Q: The target is the ParB/RepB/Spo0J family partition protein from Tepidanaerobacter acetatoxydans.

Target sequence: MLGISRSNLSVVNIPLEEIQPNIYQPRKDFNDESLNELTNSIKSYGVLQPIVVRRNGRGGYEIIAGERRWRACQKAGLKEIPAIIKDAKDADTAILALMENIQREDL

Starting minibinder: SEEKRRKYEYYKNKIDKADEELRKEIKKNKKLTIKHKNLFEEKADNVYDVLLYALPEDVDKAEKYYKILEKLFAIIRKQIKKAQ

Predicted starting complex, target first:
């Protein structure tokens, strides 16, 4: 598995403490029961779809997508989370990256 | 402006309802494995989160963003049928 897929997928594992939530993105889900279910799922199967982050200019990262997974990983006691780093400066570039990611059928 | 605020709230509500619908479909699906349900919920979360990230940056594109959500959710639904 050495070096085969990383450049094409751009998925990296990022320490949870280097990631901050996006304060301008309203969170949809405030249900602790749903978050506990996701936490248990992550303990069993890991994170299956990488989160999307951007660099915050201070050596850390800001969440574009995946705040619930990030919170569930913290509750699960994990140290890292798989992420795609996207230096999108605008919404349209982030959407294009999302479309490519979703259209892949890698199950 | 008041017009932009109303447009934001209108499309935010449509995005929320579409996401809730897909989540219910995934949870009620008795043919999917638990791992597949988790995968598709995570895909749906990425779509929802990115579009809610995009919407306040350019409310004038809100209808375009909602149409993109519909397209991506349709793709996820097709993937669900293949995984059943």
């Amino acid at each position: 598995m050495l070096g085969i897929s990383r450049s094409n997928l751009s998925v990296v594992n990022i320490p949870l403490e280097e990631i901050q939530p996006n304060i301008y993105q309203p969170r949809k889900d405030f249900n602790d029961e749903s978050l506990n279910e996701l936490t248990n799922s992550i303990k069993s199967y890991g994170v299956l779809q990488p989160i999307v982050v951007r660099r915050n200019g201070r050596g850390g990262y800001e969440i574009i997508a995946g705040e619930r997974r990030w919170r569930a990983c913290q509750k699960a006691g994990l140290k890292e989370i798989p992420a795609i780093i996207k230096d999108a400066k605008d919404a349209d570039t982030a959407i294009l990256a999302l479309m490519e990611n979703i259209q892949r059928e890698d199950l | 402006s008041e017009e932009k605020r109303r447009k934001y709230e209108y499309y935010k509500n449509k995005i929320d309802k579409a996401d809730e619908e897909l989540r219910k479909e995934i949870k009620k699906n008795k043919k999917l494995t638990i791992k597949h349900k988790n995968l598709f919920e995570e895909k749906a979360d990425n779509v929802y989160d990115v579009l809610l990230y995009a919407l306040p940056e350019d409310v004038d594109k809100a209808e375009k963003y909602y149409k993109i959500l519909e397209k991506l959710f349709a793709i996820i639904r097709k993937q669900i049928k293949k995984a059943q």

A: Every structure and binding effect here is computed, not measured.

Q: Which way does predicted binding move with glutamine in place of Glu42 and arginine in place of Pro56, both in the binder's second helix?

A: Upward, and this mutant becomes the current lead. Gln42 drops the negative charge but keeps the hydrogen bonds to the backbone of the target's Leu48 and Gln49. Arg56 reaches the target's Tyr24 and Gln25, where proline made no lasting contact. Either mutation could be responsible.

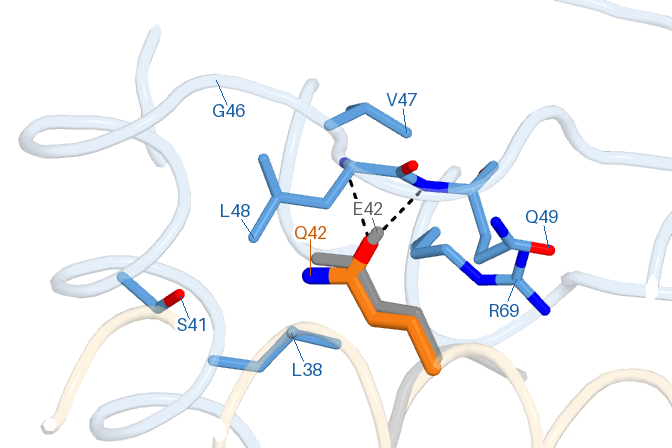
Glutamine (orange) in place of Glu42 (gray), with target residues including Leu48, Gln49 and Arg69 in blue. The close-ups each come from a single predicted structure, whose polar contacts are dashed; a bond that most other predictions lack is treated as absent in the text.

Q: With leucine in place of Val50 and glutamate in place of Arg56, is predicted binding worse than the current lead's?

A: No, it's comparable, so neither is kept. Leu50 covers the same hydrophobic target patch as valine: Ala94, Ile95 and Leu98. Glu56 shifts to the target's Pro26, suggesting that position 56 needs no positive charge.

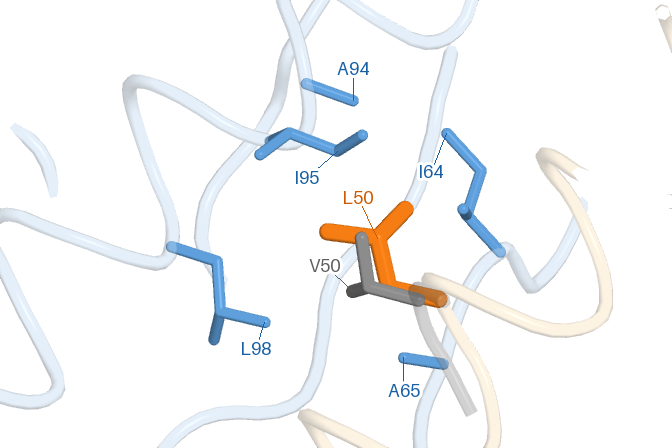
Leucine in place of Val50, near the target's Ala94, Ile95 and Leu98.

Q: Would the binder do better or worse with isoleucine in place of Asn46 and asparagine in place of Lys82?

A: Much worse, by prediction. Asn46, midway along the second helix, hydrogen-bonds to the target's Pro50 backbone and Arg69, which isoleucine's nonpolar side chain cannot do. Asn82, in the third helix, also gives up a salt bridge to the target's Glu105.

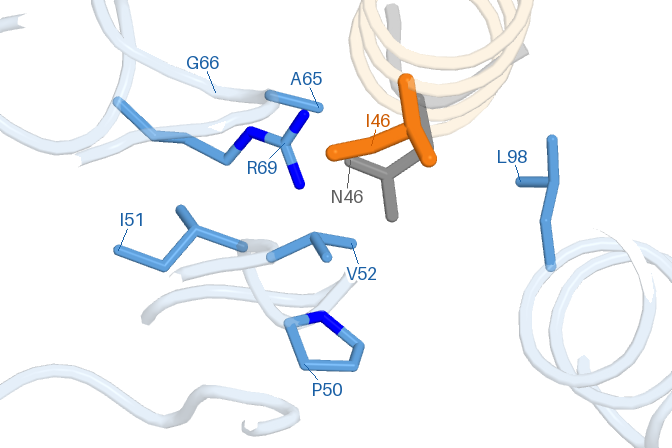
Isoleucine in place of Asn46, near the target's Pro50, Arg69 and Leu98.

Q: If built, would a mutant with valine in place of Leu39 and glutamine in place of Asn46 beat the current lead?

A: Probably not; it is expected to fall far short. The longer Gln46 still bonds to the target's Pro50 backbone but trades Arg69 for Asn101. The smaller Val39 stays against the target's Leu48 and loses Gln49.

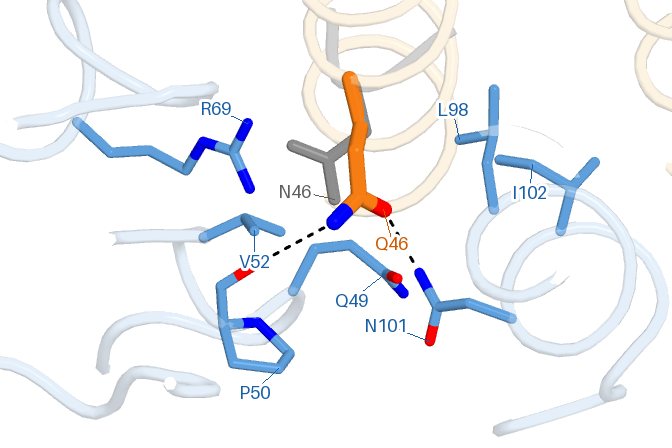
Glutamine in place of Asn46, near the target's Pro50, Arg69 and Asn101.

Q: How does binding shift with histidine in place of Asn46 and aspartate in place of Ile75?

A: Sharply downward in the prediction. His46 keeps the bond to the target's Arg69 but loses the Pro50 backbone, while Asp75 swaps packing against the target's Gln103 for a hydrogen bond. Asparagine may be uniquely sized to bridge Pro50 and Arg69, though each replacement comes with another mutation.

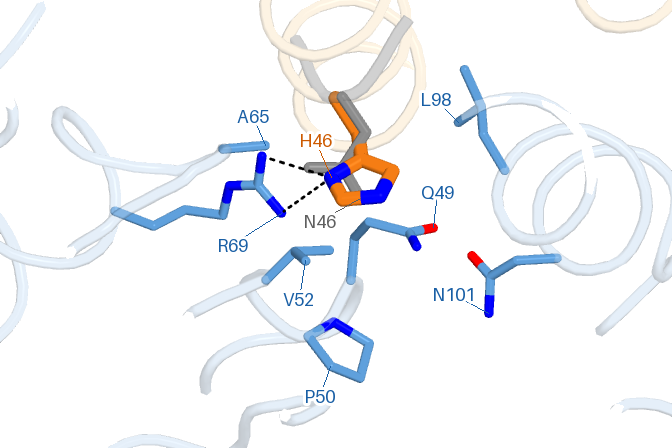
Histidine in place of Asn46, near the target's Pro50, Val52 and Arg69.

Q: Is a mutant with leucine in place of Gln42 and isoleucine in place of Arg56 a weaker binder than the current lead?

A: Yes, it is modelled as far weaker. Leu42 cannot hydrogen-bond to the target's Leu48–Gln49 backbone, and the binder's Lys35 comes away from the target's Tyr45 and Leu48. Ile56 only grazes the target's Tyr24.

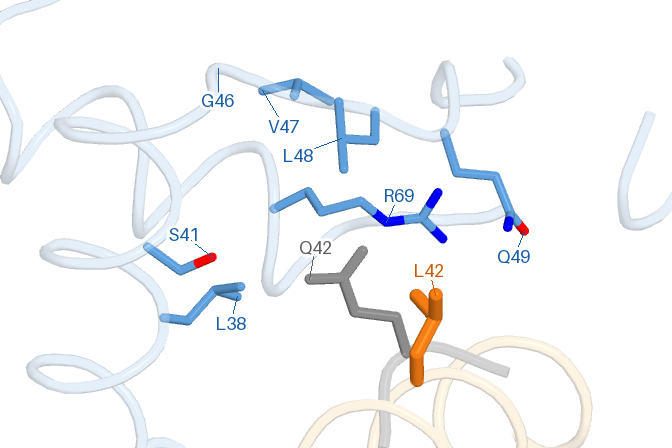
Leucine in place of Gln42, near the target's Leu48, Gln49 and Arg69.

Q: Is binding better or worse with phenylalanine in place of Tyr53 and tryptophan in place of Tyr65?

A: Neither; it is predicted to be similar, and the current lead stays. Without a hydroxyl, Phe53 loses the hydrogen bond to the target's Arg54 and rests against Ala94. Trp65, in the third helix, keeps the target's Ile95 and adds Ala91. The bond may be dispensable, or the new packing may offset it.

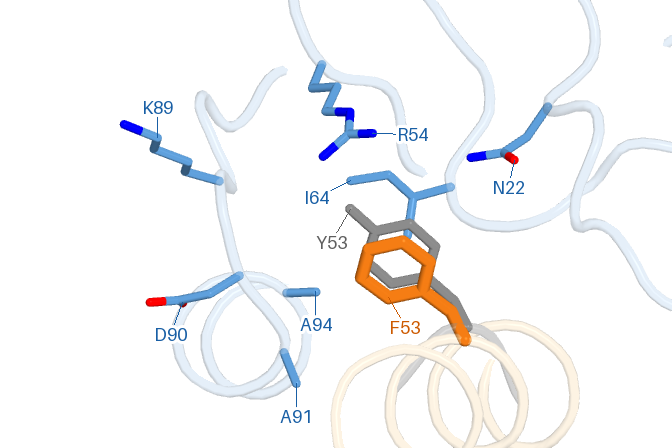
Phenylalanine in place of Tyr53, near the target's Arg54, Ile64 and Ala94.

Q: Would tryptophan in place of Gln42, with isoleucine in place of Val50, outdo the current lead?

A: Probably not; computed binding drops steeply. Ile50 extends valine's contacts to the target's Ile64 and Ala65, and bulky Trp42 reaches the target's Leu38. But the backbone hydrogen bonds at 42 disappear, and added packing apparently cannot replace them.

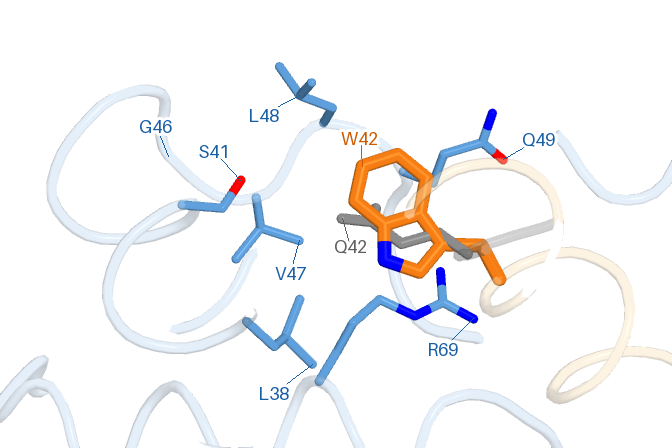
Tryptophan in place of Gln42, near the target's Leu38, Leu48 and Gln49.

Q: In which direction does binding go with valine in place of Gln42 and tyrosine in place of Arg56?

A: Downward, the prediction says. Tyr56 holds on to the target's Tyr24, but short, nonpolar Val42 touches only Gln49 and forms no hydrogen bonds. As with leucine and tryptophan there, the binder's Lys35 loses its contacts, so Gln42 may anchor this end of the helix.

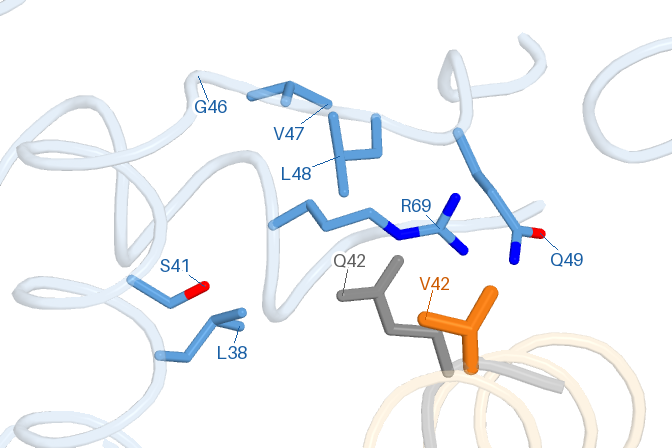
Valine in place of Gln42, near the target's Leu48, Gln49 and Arg69.

Q: With glutamate in place of Asp45 and phenylalanine in place of Tyr48, is the mutant worse than the current lead?

A: No, it is predicted to bind better and takes over as the current lead. Asp45 pairs with the target's Arg68, whereas the longer Glu45 forms salt bridges with both Arg68 and Arg69. Phe48 settles against the target's Pro26 and Arg27, where tyrosine only brushed Arg27. Both may contribute.

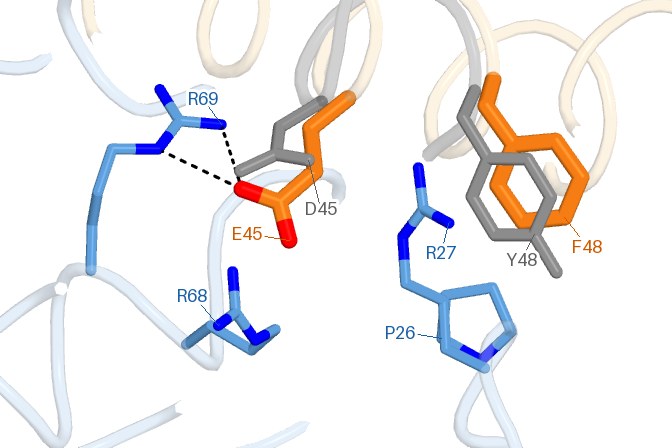
Glutamate in place of Asp45 and phenylalanine in place of Tyr48, near the target's Pro26, Arg27, Arg68 and Arg69.

Q: Would lysine in place of Glu45 and phenylalanine in place of Lys82 help or hurt?

A: They are predicted to hurt badly. Lys45 brings a positive charge to the target's Arg68 and Arg69, losing those salt bridges and probably being repelled. Phe82 also forfeits the salt bridge to the target's Glu105.

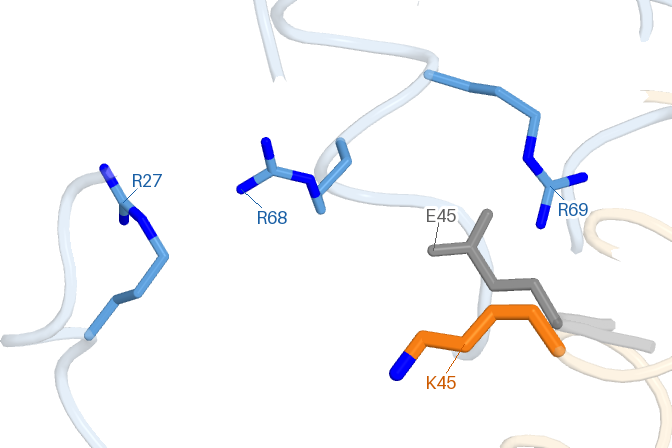
Lysine in place of Glu45, near the target's Arg27, Arg68 and Arg69.

Q: Would a mutant with methionine in place of Lys43 and glutamate in place of Asp49 beat the current lead?

A: Most likely, yes; predicted binding improves, making it the current lead. Met43 gives up a hydrogen bond to the target's Ile102 backbone but still lies against Gln49 and Ile102, adding Glu105. An uncharged chain may suit that partly hydrophobic spot. Glu49 keeps aspartate's contacts with the target's Pro26, Ala65 and Gly66 backbone, so its role is unclear.

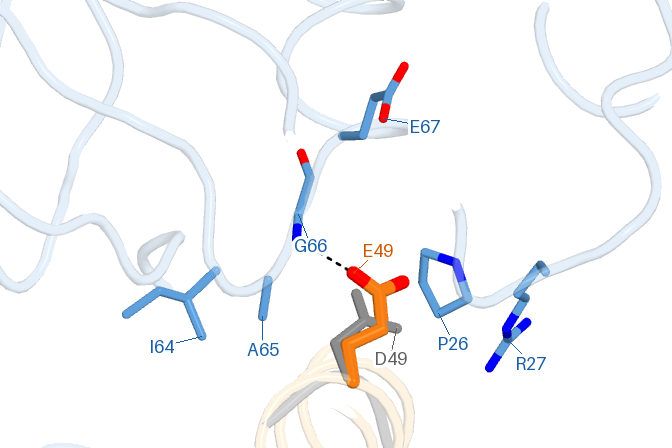
Glutamate in place of Asp49, near the target's Pro26, Ala65 and Gly66.

Q: Which way does binding move with leucine in place of Val47 and alanine in place of Val50?

A: Predicted binding deteriorates. Leu47 adds contact with the target's Ile102, but Ala50 is too small to fill valine's place among the target's Val52, Ala94, Ile95 and Leu98. That lost packing is the likelier cause.

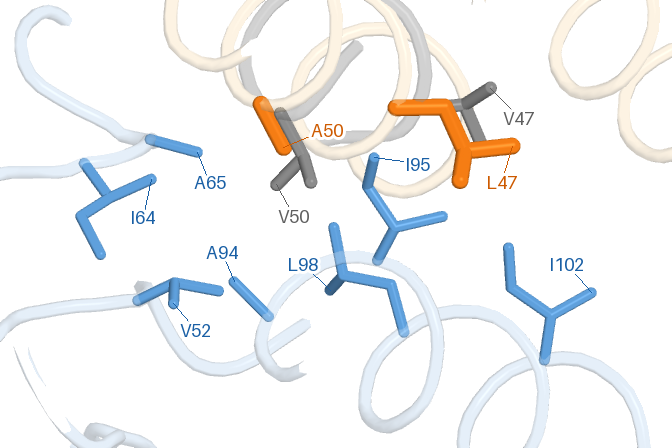
Alanine in place of Val50 and leucine in place of Val47, near the target's Ala94, Ile95, Leu98 and Ile102.

Q: Does a mutant with leucine in place of Glu45 and proline in place of Arg56 trail the current lead?

A: Yes, by a wide predicted margin. In the current lead, Glu45 pairs with the target's Arg27, Arg68 and Arg69, and uncharged leucine loses all of that. Pro56 also lets go of the target's Tyr24. Together with the lysine result, this suggests that position 45 needs an acid.

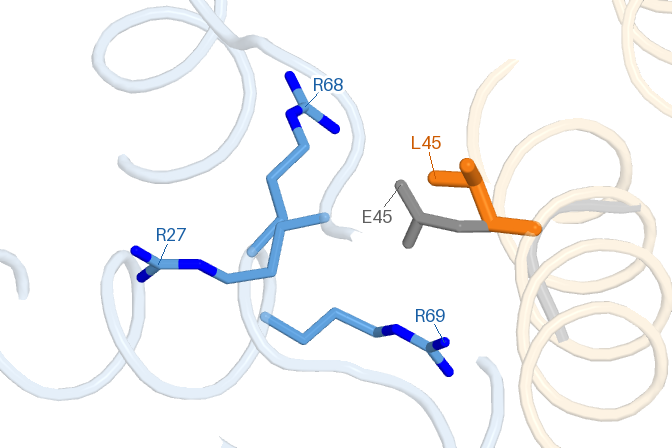
Leucine in place of Glu45, near the target's Arg27, Arg68 and Arg69.

Q: Would binding be better or worse with aspartate in place of Gln42 and arginine in place of Lys64?

A: Worse, according to the prediction. Asp42 gains a salt bridge to the target's Arg69 but seems too short to bond to the Leu48–Gln49 backbone. Arg64, in the third helix, loses lysine's salt bridge to the target's Asp92.

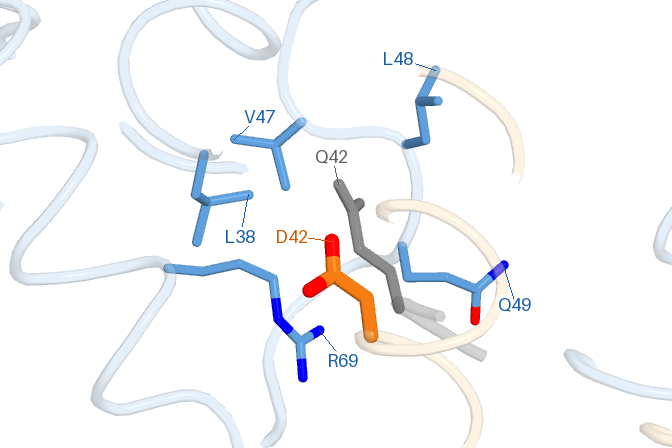
Aspartate in place of Gln42, near the target's Leu48, Gln49 and Arg69.

Q: Would valine in place of Phe48 and glycine in place of Ala54 beat the current lead?

A: Probably not; they are predicted to be even, so neither is kept. Val48 loses contact with the target's Arg27, while position 54 only skims the target's Ala91 either way. The ring at 48 appears dispensable, hinting that Glu45 matters more in their joint gain.

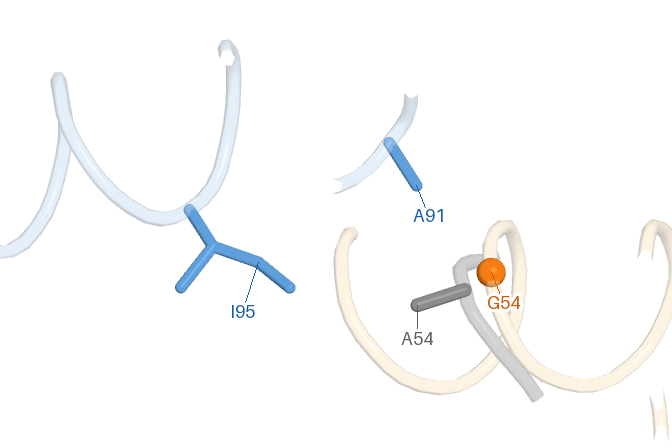
Glycine in place of Ala54, near the target's Ala91 and Ile95.

Q: Which design is best overall?

A: The current lead, carrying Gln42, Met43, Glu45, Phe48, Glu49 and Arg56. It is predicted to bind far better than the start, with a confidently modelled interface.

Its sequence: SEEKRRKYEYYKNKIDKADEELRKEIKKNKKLTIKHKNLFEQMAENVFEVLLYALREDVDKAEKYYKILEKLFAIIRKQIKKAQ

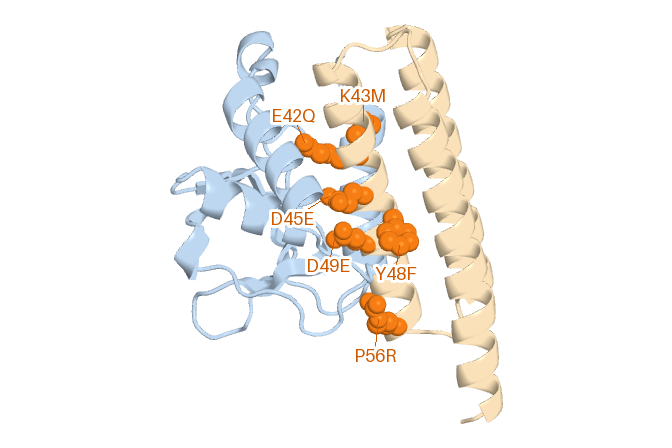
The final complex, with the target pale blue, the binder pale orange and side chains that differ from the start as orange spheres.

Q: What does this target want from a binder?

A: The predictions favor a second helix anchored by well-sized polar side chains: glutamine at 42 for the target's Leu48–Gln49 backbone, asparagine at 46 for its Pro50 backbone and Arg69, and glutamate at 45 for its arginine cluster. They also favor valine or leucine at 50 against the target's hydrophobic Ala94, Ile95 and Leu98, and methionine at 43 alongside glutamate at 49. Binder positions 48, 53, 54 and 65 look more tolerant.

Since mutations come in pairs, individual effects remain inferences. Still, the predictions argue against nonpolar or shortened side chains at 42, replacing Asn46, removing or reversing the charge at 45, and shrinking 50 to alanine.